# Fitting a nanobody to a mixed protein surface

How does a binder cover greasy side chains without stranding the polar groups beside them? That is the problem posed by this site on a pyridoxamine 5'-phosphate oxidase N-terminal domain-containing protein from Actinomycetes, where aromatic and aliphatic residues mingle with amides and charges. The structures and binding effects described here are plausible, but all are computed and none is measured.

The target: MTLSTREREQFLAEPHIGALSVVERPDRAPLTVPIWYQYTPGGELWVRTGPDSRKARAIRSAGRFSLMVQRTEPTVRYVSVEGPVTRTAPDSHELSWEMAARYLPEDQVAAFVEYDRTRLGEHFVLYMRPEHWVAADLGSF

The starting nanobody: QVQLQESGGGLVQAGGSLRLSCAASGSIESMYIMTWYRQAPGKQREWVATMIPGLFNFYASSVEGRFTLSRDNAKNTVYLQMNSLKPEDTAVYYCNLYQLKRQYWGQGTQVTVSS

Backbone model:
């Protein structure tokens, strides 16, 4: 079963862990890694990552990436979207907090933001314009 | 509907170790967050440690370096290895699963650390 534009955008807006994929070398399967992302329907998708990370280097070289999310209940559903990176931005406390609050219970956000600041190194933000979508609902098994 | 069952609590001398288990069943998403909380008598429930599967774990400062999270994906079970236990670690320990803005709680397991 296919999803409407509203359905696929709303599903991507939910805080699923994304599978980010990016071509690293043309003769190899894409690099695929889990990532937190932010998305609001109609807008750009963004991620935070280290500027010297393997994924960041690959995204700079390719100029685009794909992100897929899925669930298994109440039905099996996935949404995959890909598009070009449109801009980058420096990380900030506000963006770090926004991302953490999307995924974590309220009482853990401050602790995670501090952990991220002290343990996970420098970050920057990549924005991607969603251009090409693949989405399906496979029903209940 | 998600059900959580903690186990592994008990009485232990200061300096000792315990391993708590949280077994999850029911409608579990591929992405979930598993958290341990604890509550001592007369105190507010406090956050202890959080596992974000596939990404990272992080800990309250009072337990960092002494407690370690791990998991067994085949059994949908998260473990809390508690080393160098202190009397102030005495509490009922609860596991919590968070997915899609909803929380699920276990019934708790008692940990008592004697001096």
């Amino acid at each position: 079963m296919t999803l409407s534009t509203r359905e696929r955008e709303q599903f991507l807006a939910e805080p699923h862990i994304g599978a980010l994929s990016v071509v690293e070398r043309p003769d190899r399967a894409p690099l695929t890694v889990p990532i937190w992302y932010q998305y609001t329907p109609g807008g750009e998708l963004w991620v935070r990552t280290g500027p010297d990370s393997r994924k960041a280097r690959a995204i700079r070289s390719a100029g685009r990436f794909s992100l897929m999310v899925q669930r298994t209940e109440p039905t099996v559903r996935y949404v995959s979207v890909e598009g070009p990176v449109t801009r980058t931005a420096p990380d900030s406390h506000e963006l770090s907090w926004e991302m953490a609050a999307r995924y974590l219970p309220e009482d853990q956000v401050a602790a995670f933001v501090e952990y991220d600041r002290t343990r996970l190194g420098e970050h920057f933000v990549l924005y991607m314009r969603p251009e090409h979508w693949v989405a399906a609902d496979l029903g209940s098994f | 509907q998600v059900q959580l069952q903690e186990s592994g609590g008990g009485l232990v001398q200061a300096g000792g170790s315990l391993r708590l288990s949280c077994a999850a069943s029911g409608s579990i998403e591929s992405m979930y967050i598993m958290t341990w909380y604890r509550q001592a008598p007369g105190k507010q429930r406090e956050w202890v440690a959080t596992m974000i599967p596939g990404l990272f774990n992080f800990y309250a400062s009072s337990v960092e370096g002494r407690f370690t999270l791990s998991r067994d994906n085949a059994k949908n079970t998260v473990y809390l290895q508690m080393n160098s236990l202190k009397p102030e670690d005495t509490a009922v320990y609860y596991c919590n699963l968070y997915q899609l803005k909803r929380q699920y709680w276990g019934q708790g397991t008692q940990v008592t650390v004697s001096s």

Residues are numbered sequentially along each chain, not by an antibody scheme. Every change is in the nanobody, and each design is built on and compared with the reference, the best design so far.

## CDR2 and the surface around Gln108

The first design is T50G+F58I. In CDR2, Thr50 lies against the target's Gln108 and hydrogen-bonds to it, while Phe58 rests on the target's Leu104, Phe112 and Tyr115. The calculation strongly disfavors the pair and yields no reliable bound structure. Losing both a polar contact and a broad aromatic surface may be too much, though the effects cannot be separated.

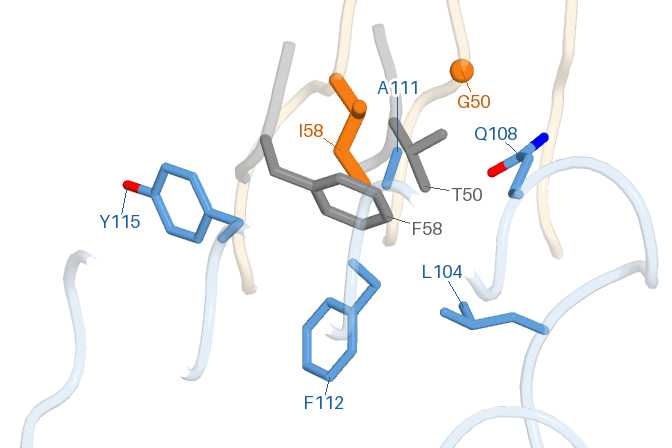
F58I and T50G near the target's Leu104, Gln108, Phe112 and Tyr115, with old side chains gray, new ones orange and target residues blue. These views use one predicted model apiece and draw its polar contacts as dashes; the text counts only contacts that most of the models share.

S27A+T50G again removes the threonine that meets Gln108, and also replaces a CDR1 serine with no lasting target contact. The modelled interaction gets weaker. Neither new residue holds on to the target, so the lost threonine is the likelier cause.

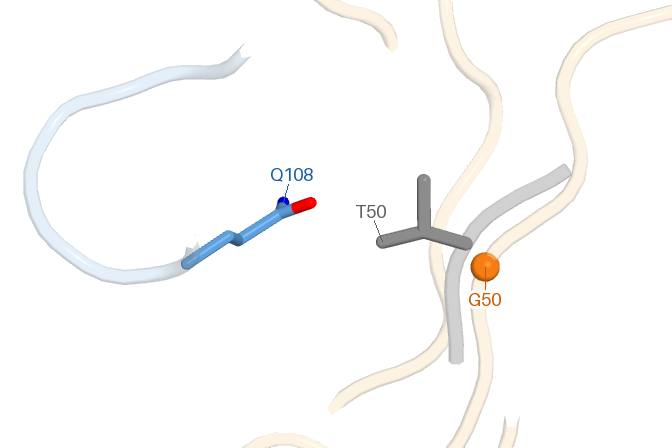
T50G beside the target's Gln108.

L55E+F58S changes Leu55, which lies on the target's Pro34 and Trp36, along with Phe58 and its hydrophobic contacts. The result is a large predicted loss, with no trustworthy binding geometry. A carboxylate and a small hydroxyl are probably poor substitutes for side chains that cover nonpolar surface.

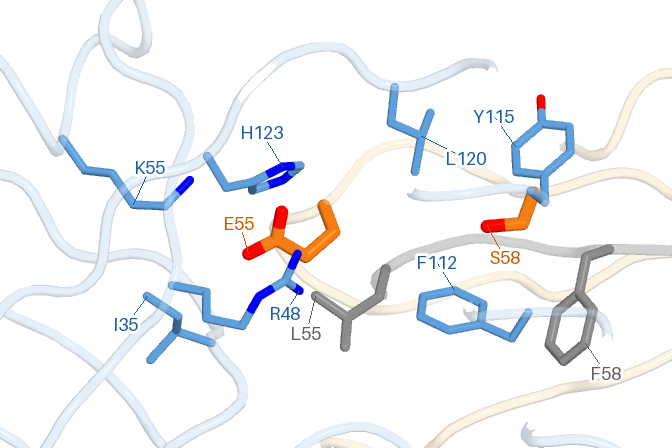
F58S and L55E with target residues including Ile35, Phe112, Tyr115 and Leu120.

In CDR1, T35D alters another hydrogen-bond partner of Gln108. It is computed to be unfavorable. Asp35 keeps that bond and the binder's Glu29 gains one to the backbone of the target's Glu73, but the binder's Ile33 comes off Leu104. Partly burying a charge may cost more than the bond repays.

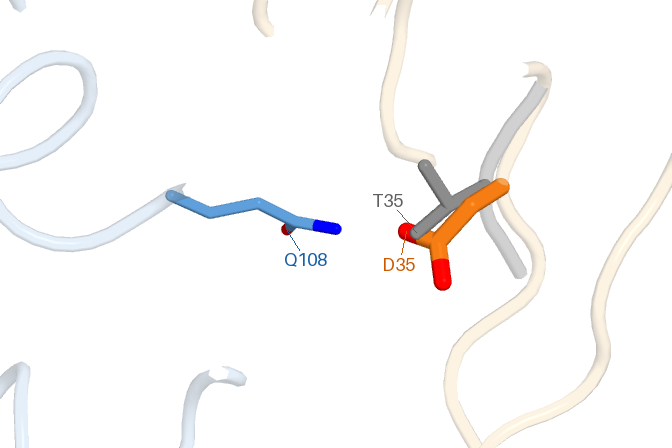
T35D next to the target's Gln108.

T35Q+F58L lengthens that same Gln108 partner and replaces the ring lying on Leu104, Phe112 and Tyr115. This is predicted to diminish binding sharply, and the model finds no dependable arrangement. Every replacement of Phe58 so far has gone this way, suggesting that the ring matters, although each came with a second change.

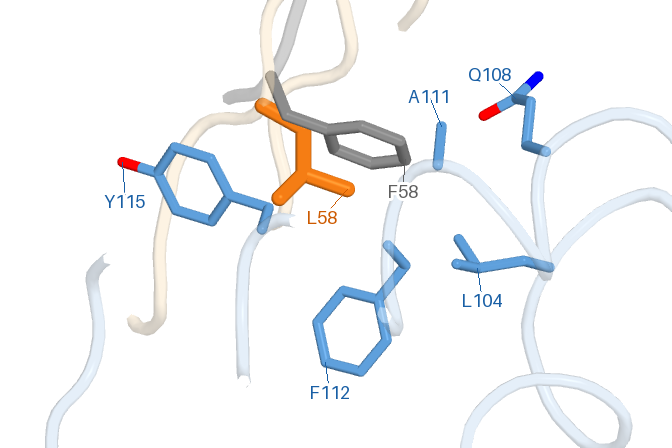
F58L facing the target's Leu104, Gln108, Ala111, Phe112 and Tyr115.

## The Trp36 patch and the CDR1 side

I52L+L55W changes two CDR2 residues that sit on the target's Trp36, with Leu55 also reaching Pro34. The calculation is essentially indifferent. Both replacements meet Trp36, though Trp55 misses Pro34, so the patch seems to tolerate different hydrophobic shapes. The starting sequence remains the reference.

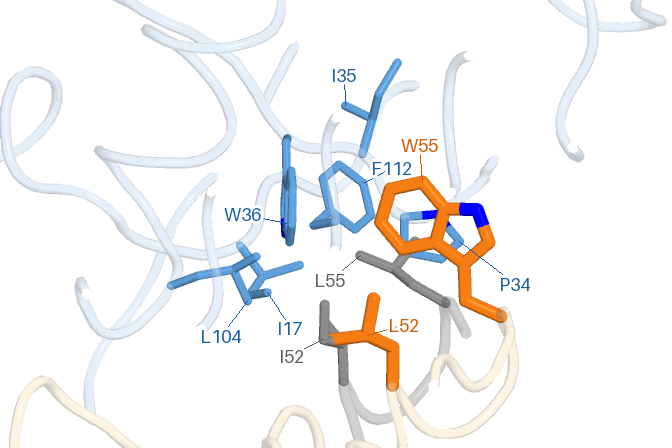
L55W and I52L near the target's Ile17, Pro34, Trp36 and Phe112.

E29D+N57D shortens Glu29, which grazes the target's Arg71, Thr72 and Glu73, and puts a charge on Asn57, which makes a backbone hydrogen bond with Tyr115. The pair is favored by the calculation and becomes the reference. Asp29 brushes only Arg71 and Thr72, Asp57 keeps just a faint contact with Tyr115, and the binder's Phe56 now settles on that tyrosine. Added aromatic packing or less repulsion from Glu73 could explain it, but neither change is tested alone.

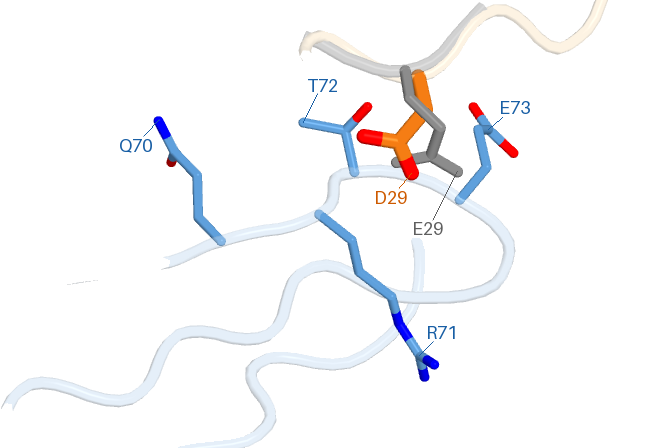
E29D beside the target's Gln70, Arg71, Thr72 and Glu73.

I28L swaps isomers at a CDR1 position with no persistent target contact. Predicted binding stays about level. Leu28 is equally detached, and although the binder's Met31 slips off the target's His16, this appears to matter little. The change is not kept.

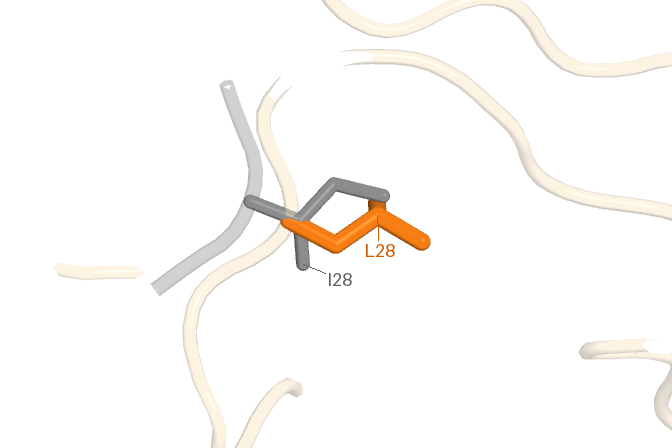
I28L, with no target residue close enough to draw.

T35S+G54L trims a methyl group from the threonine bonded to Gln108 and adds a side chain to Gly54, which only skims the target's Pro34. The modelled interaction gets stronger, and both changes are carried forward. Ser35 preserves the hydrogen bond and Leu54 lies against Pro34. Elsewhere, Lys101 in CDR3 bonds to the backbone of the target's Arg102, while Met31 leaves His16. Covering the proline is an appealing explanation, but the serine may contribute too.

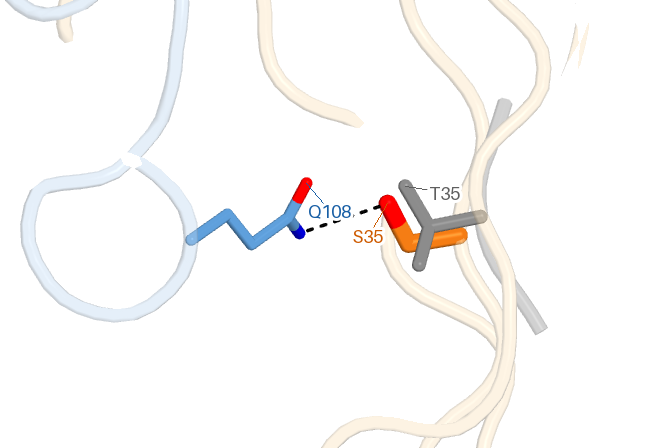
T35S beside the target's Gln108.

M31Y+L54I changes the residues resting on the target's Ile17 and Pro34, respectively. There is no appreciable predicted gain or loss, so the reference stands. Both replacements keep those partners. The binder's Phe56 gains contact with Trp36 and Phe58 with Leu104, while Ile52 loses Phe112, which looks like an even exchange of nonpolar packing.

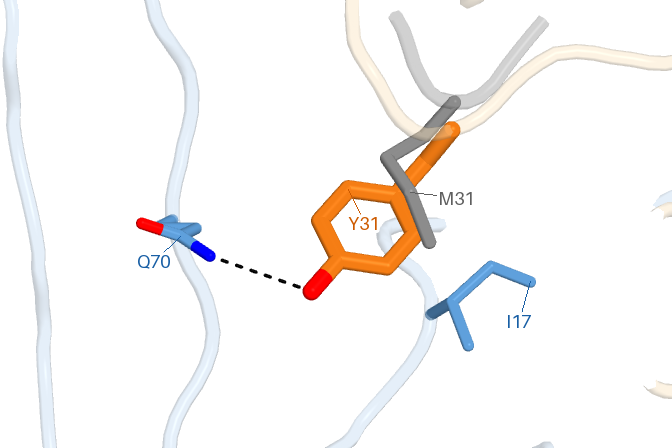
M31Y near the target's Ile17 and Gln70.

I33N puts an amide in place of a CDR1 isoleucine that, in this reference, makes only glancing contact with the target's Tyr103 and Leu104. It is predicted to boost binding and joins the reference. Asn33 hydrogen-bonds to the backbone of Tyr103. The binder's Asp29 also settles against Arg71 and gains a bond to Thr72, and Leu55 reaches Ile17, although Ile52 loses Phe112. The amide probably satisfies a backbone group that a hydrocarbon could not.

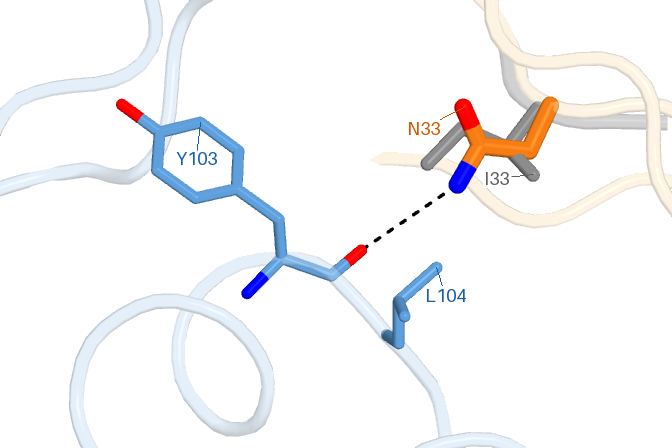
I33N alongside the target's Tyr103 and Leu104.

D29T+L55F alters two well-connected residues. Asp29 lies against Arg71 and bonds to both the side chain and backbone of Thr72, while Leu55 spans the target's Ile17, Pro34, Ile35 and Trp36. This design is disfavored by the calculation. Thr29 finds no stable partner, Phe55 retains only Trp36, and neighboring contacts are reshuffled. Since tryptophan was tolerated at position 55 in an earlier setting, losing the aspartate may matter more than adding a ring, but that remains an inference.

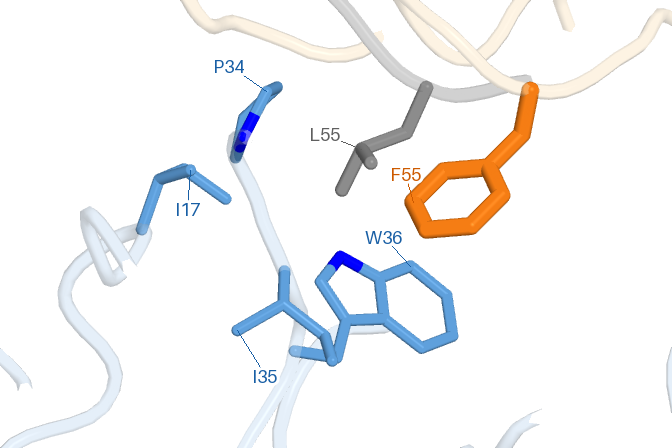
L55F near the target's Ile17, Pro34, Ile35 and Trp36.

## The Tyr115 edge and CDR3

D57A removes a carboxylate that makes only marginal contact with the target's Tyr115. The modelled interaction hardly moves, and the reference keeps its aspartate. Ala57 touches the tyrosine just as lightly. The charge therefore seems dispensable, hinting that it was not the source of the predicted gain from E29D+N57D.

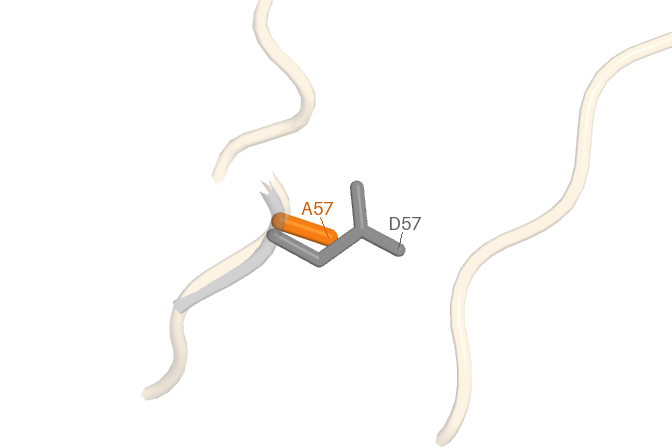
D57A, with no target residue near enough to be shown.

Y98N+L100Y changes CDR3, where Tyr98 covers the target's Leu104 and Pro105, and Leu100 sits on Pro15 and His16. The outcome is a predicted loss. Asn98 merely grazes Pro105, and Tyr100 meets Glu14 and Pro15 but not His16. The binder's Phe58 gains Gln108, but Asp29 loses Arg71 and its bond to the Thr72 backbone, and Pro53 leaves Ile17. Uncovering Leu104 is a plausible cost, though either change could be responsible.

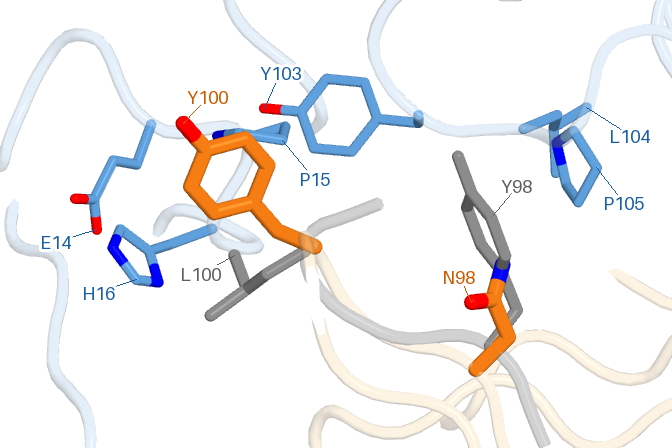
L100Y and Y98N with the target's Glu14, Pro15, His16, Tyr103, Leu104 and Pro105.

D57T+L100F replaces the aspartate at the edge of Tyr115 and the leucine on Pro15 and His16. Computed binding is much the same, and neither change is adopted. Thr57 stays peripheral and Phe100 keeps both of the leucine's partners, while Asp29 loses its contact with Arg71. A ring apparently fits at position 100, which casts more suspicion on Y98N in the previous design, although tyrosine's extra hydroxyl could also matter.

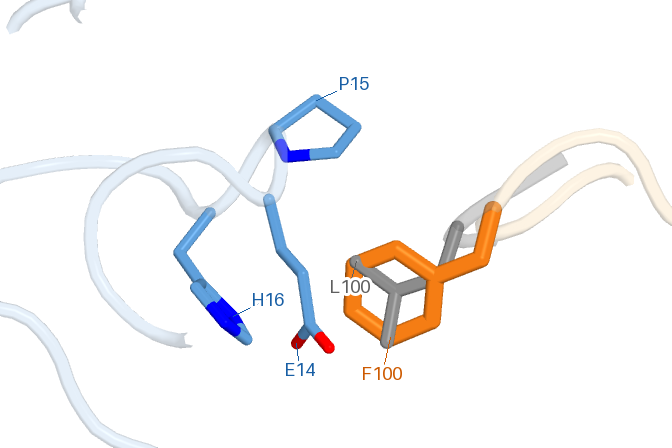
L100F beside the target's Glu14, Pro15 and His16.

## What this target wants

The best design overall is the reference established by I33N, carrying E29D+I33N+T35S+G54L+N57D. The calculation favors it over the start by a wide margin and models its interface with confidence.

Its sequence: QVQLQESGGGLVQAGGSLRLSCAASGSIDSMYNMSWYRQAPGKQREWVATMIPLLFDFYASSVEGRFTLSRDNAKNTVYLQMNSLKPEDTAVYYCNLYQLKRQYWGQGTQVTVSS

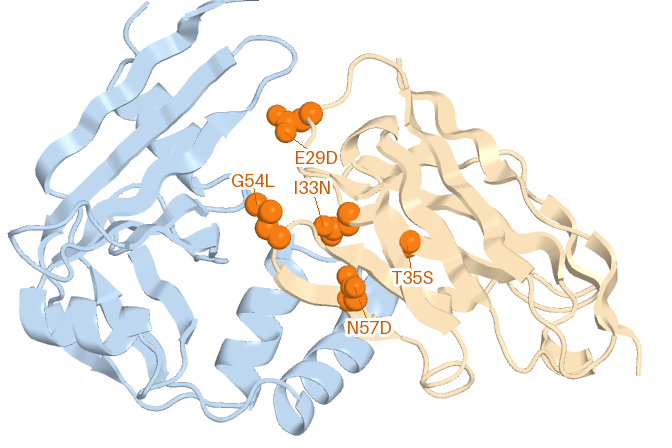
The whole final complex, with the target pale blue, the binder pale orange and side chains that differ from the start shown as orange spheres.

The predictions favor broad hydrophobic coverage from CDR2. The binder's Phe56 and Phe58 meet the target's Phe112 and Tyr115, while nonpolar residues at 52 through 55 cover the patch around Ile17, Pro34 and Trp36. In CDR3, they favor keeping Tyr98 over Leu104 and Pro105, with leucine or phenylalanine at 100.

Around that core, they favor compact polar side chains: Asp29 at the target's Arg71 and Thr72, Asn33 at the Tyr103 backbone, and small neutral hydroxyls at 35 and 50 for Gln108. The framework contributes too, though these positions are never varied: Tyr37 bonds to the target's Asp107 and Gln108, Trp47 lies on Gln108 and Ala111, and Glu64 forms a salt bridge with Arg119.

Binder positions 28, 31 and 57 look tolerant. The predictions argue against aspartate at 35 and, less directly because the changes came in pairs, against losing the rings at 58 and 98, removing Thr50 or Asp29, or placing a charge at 55.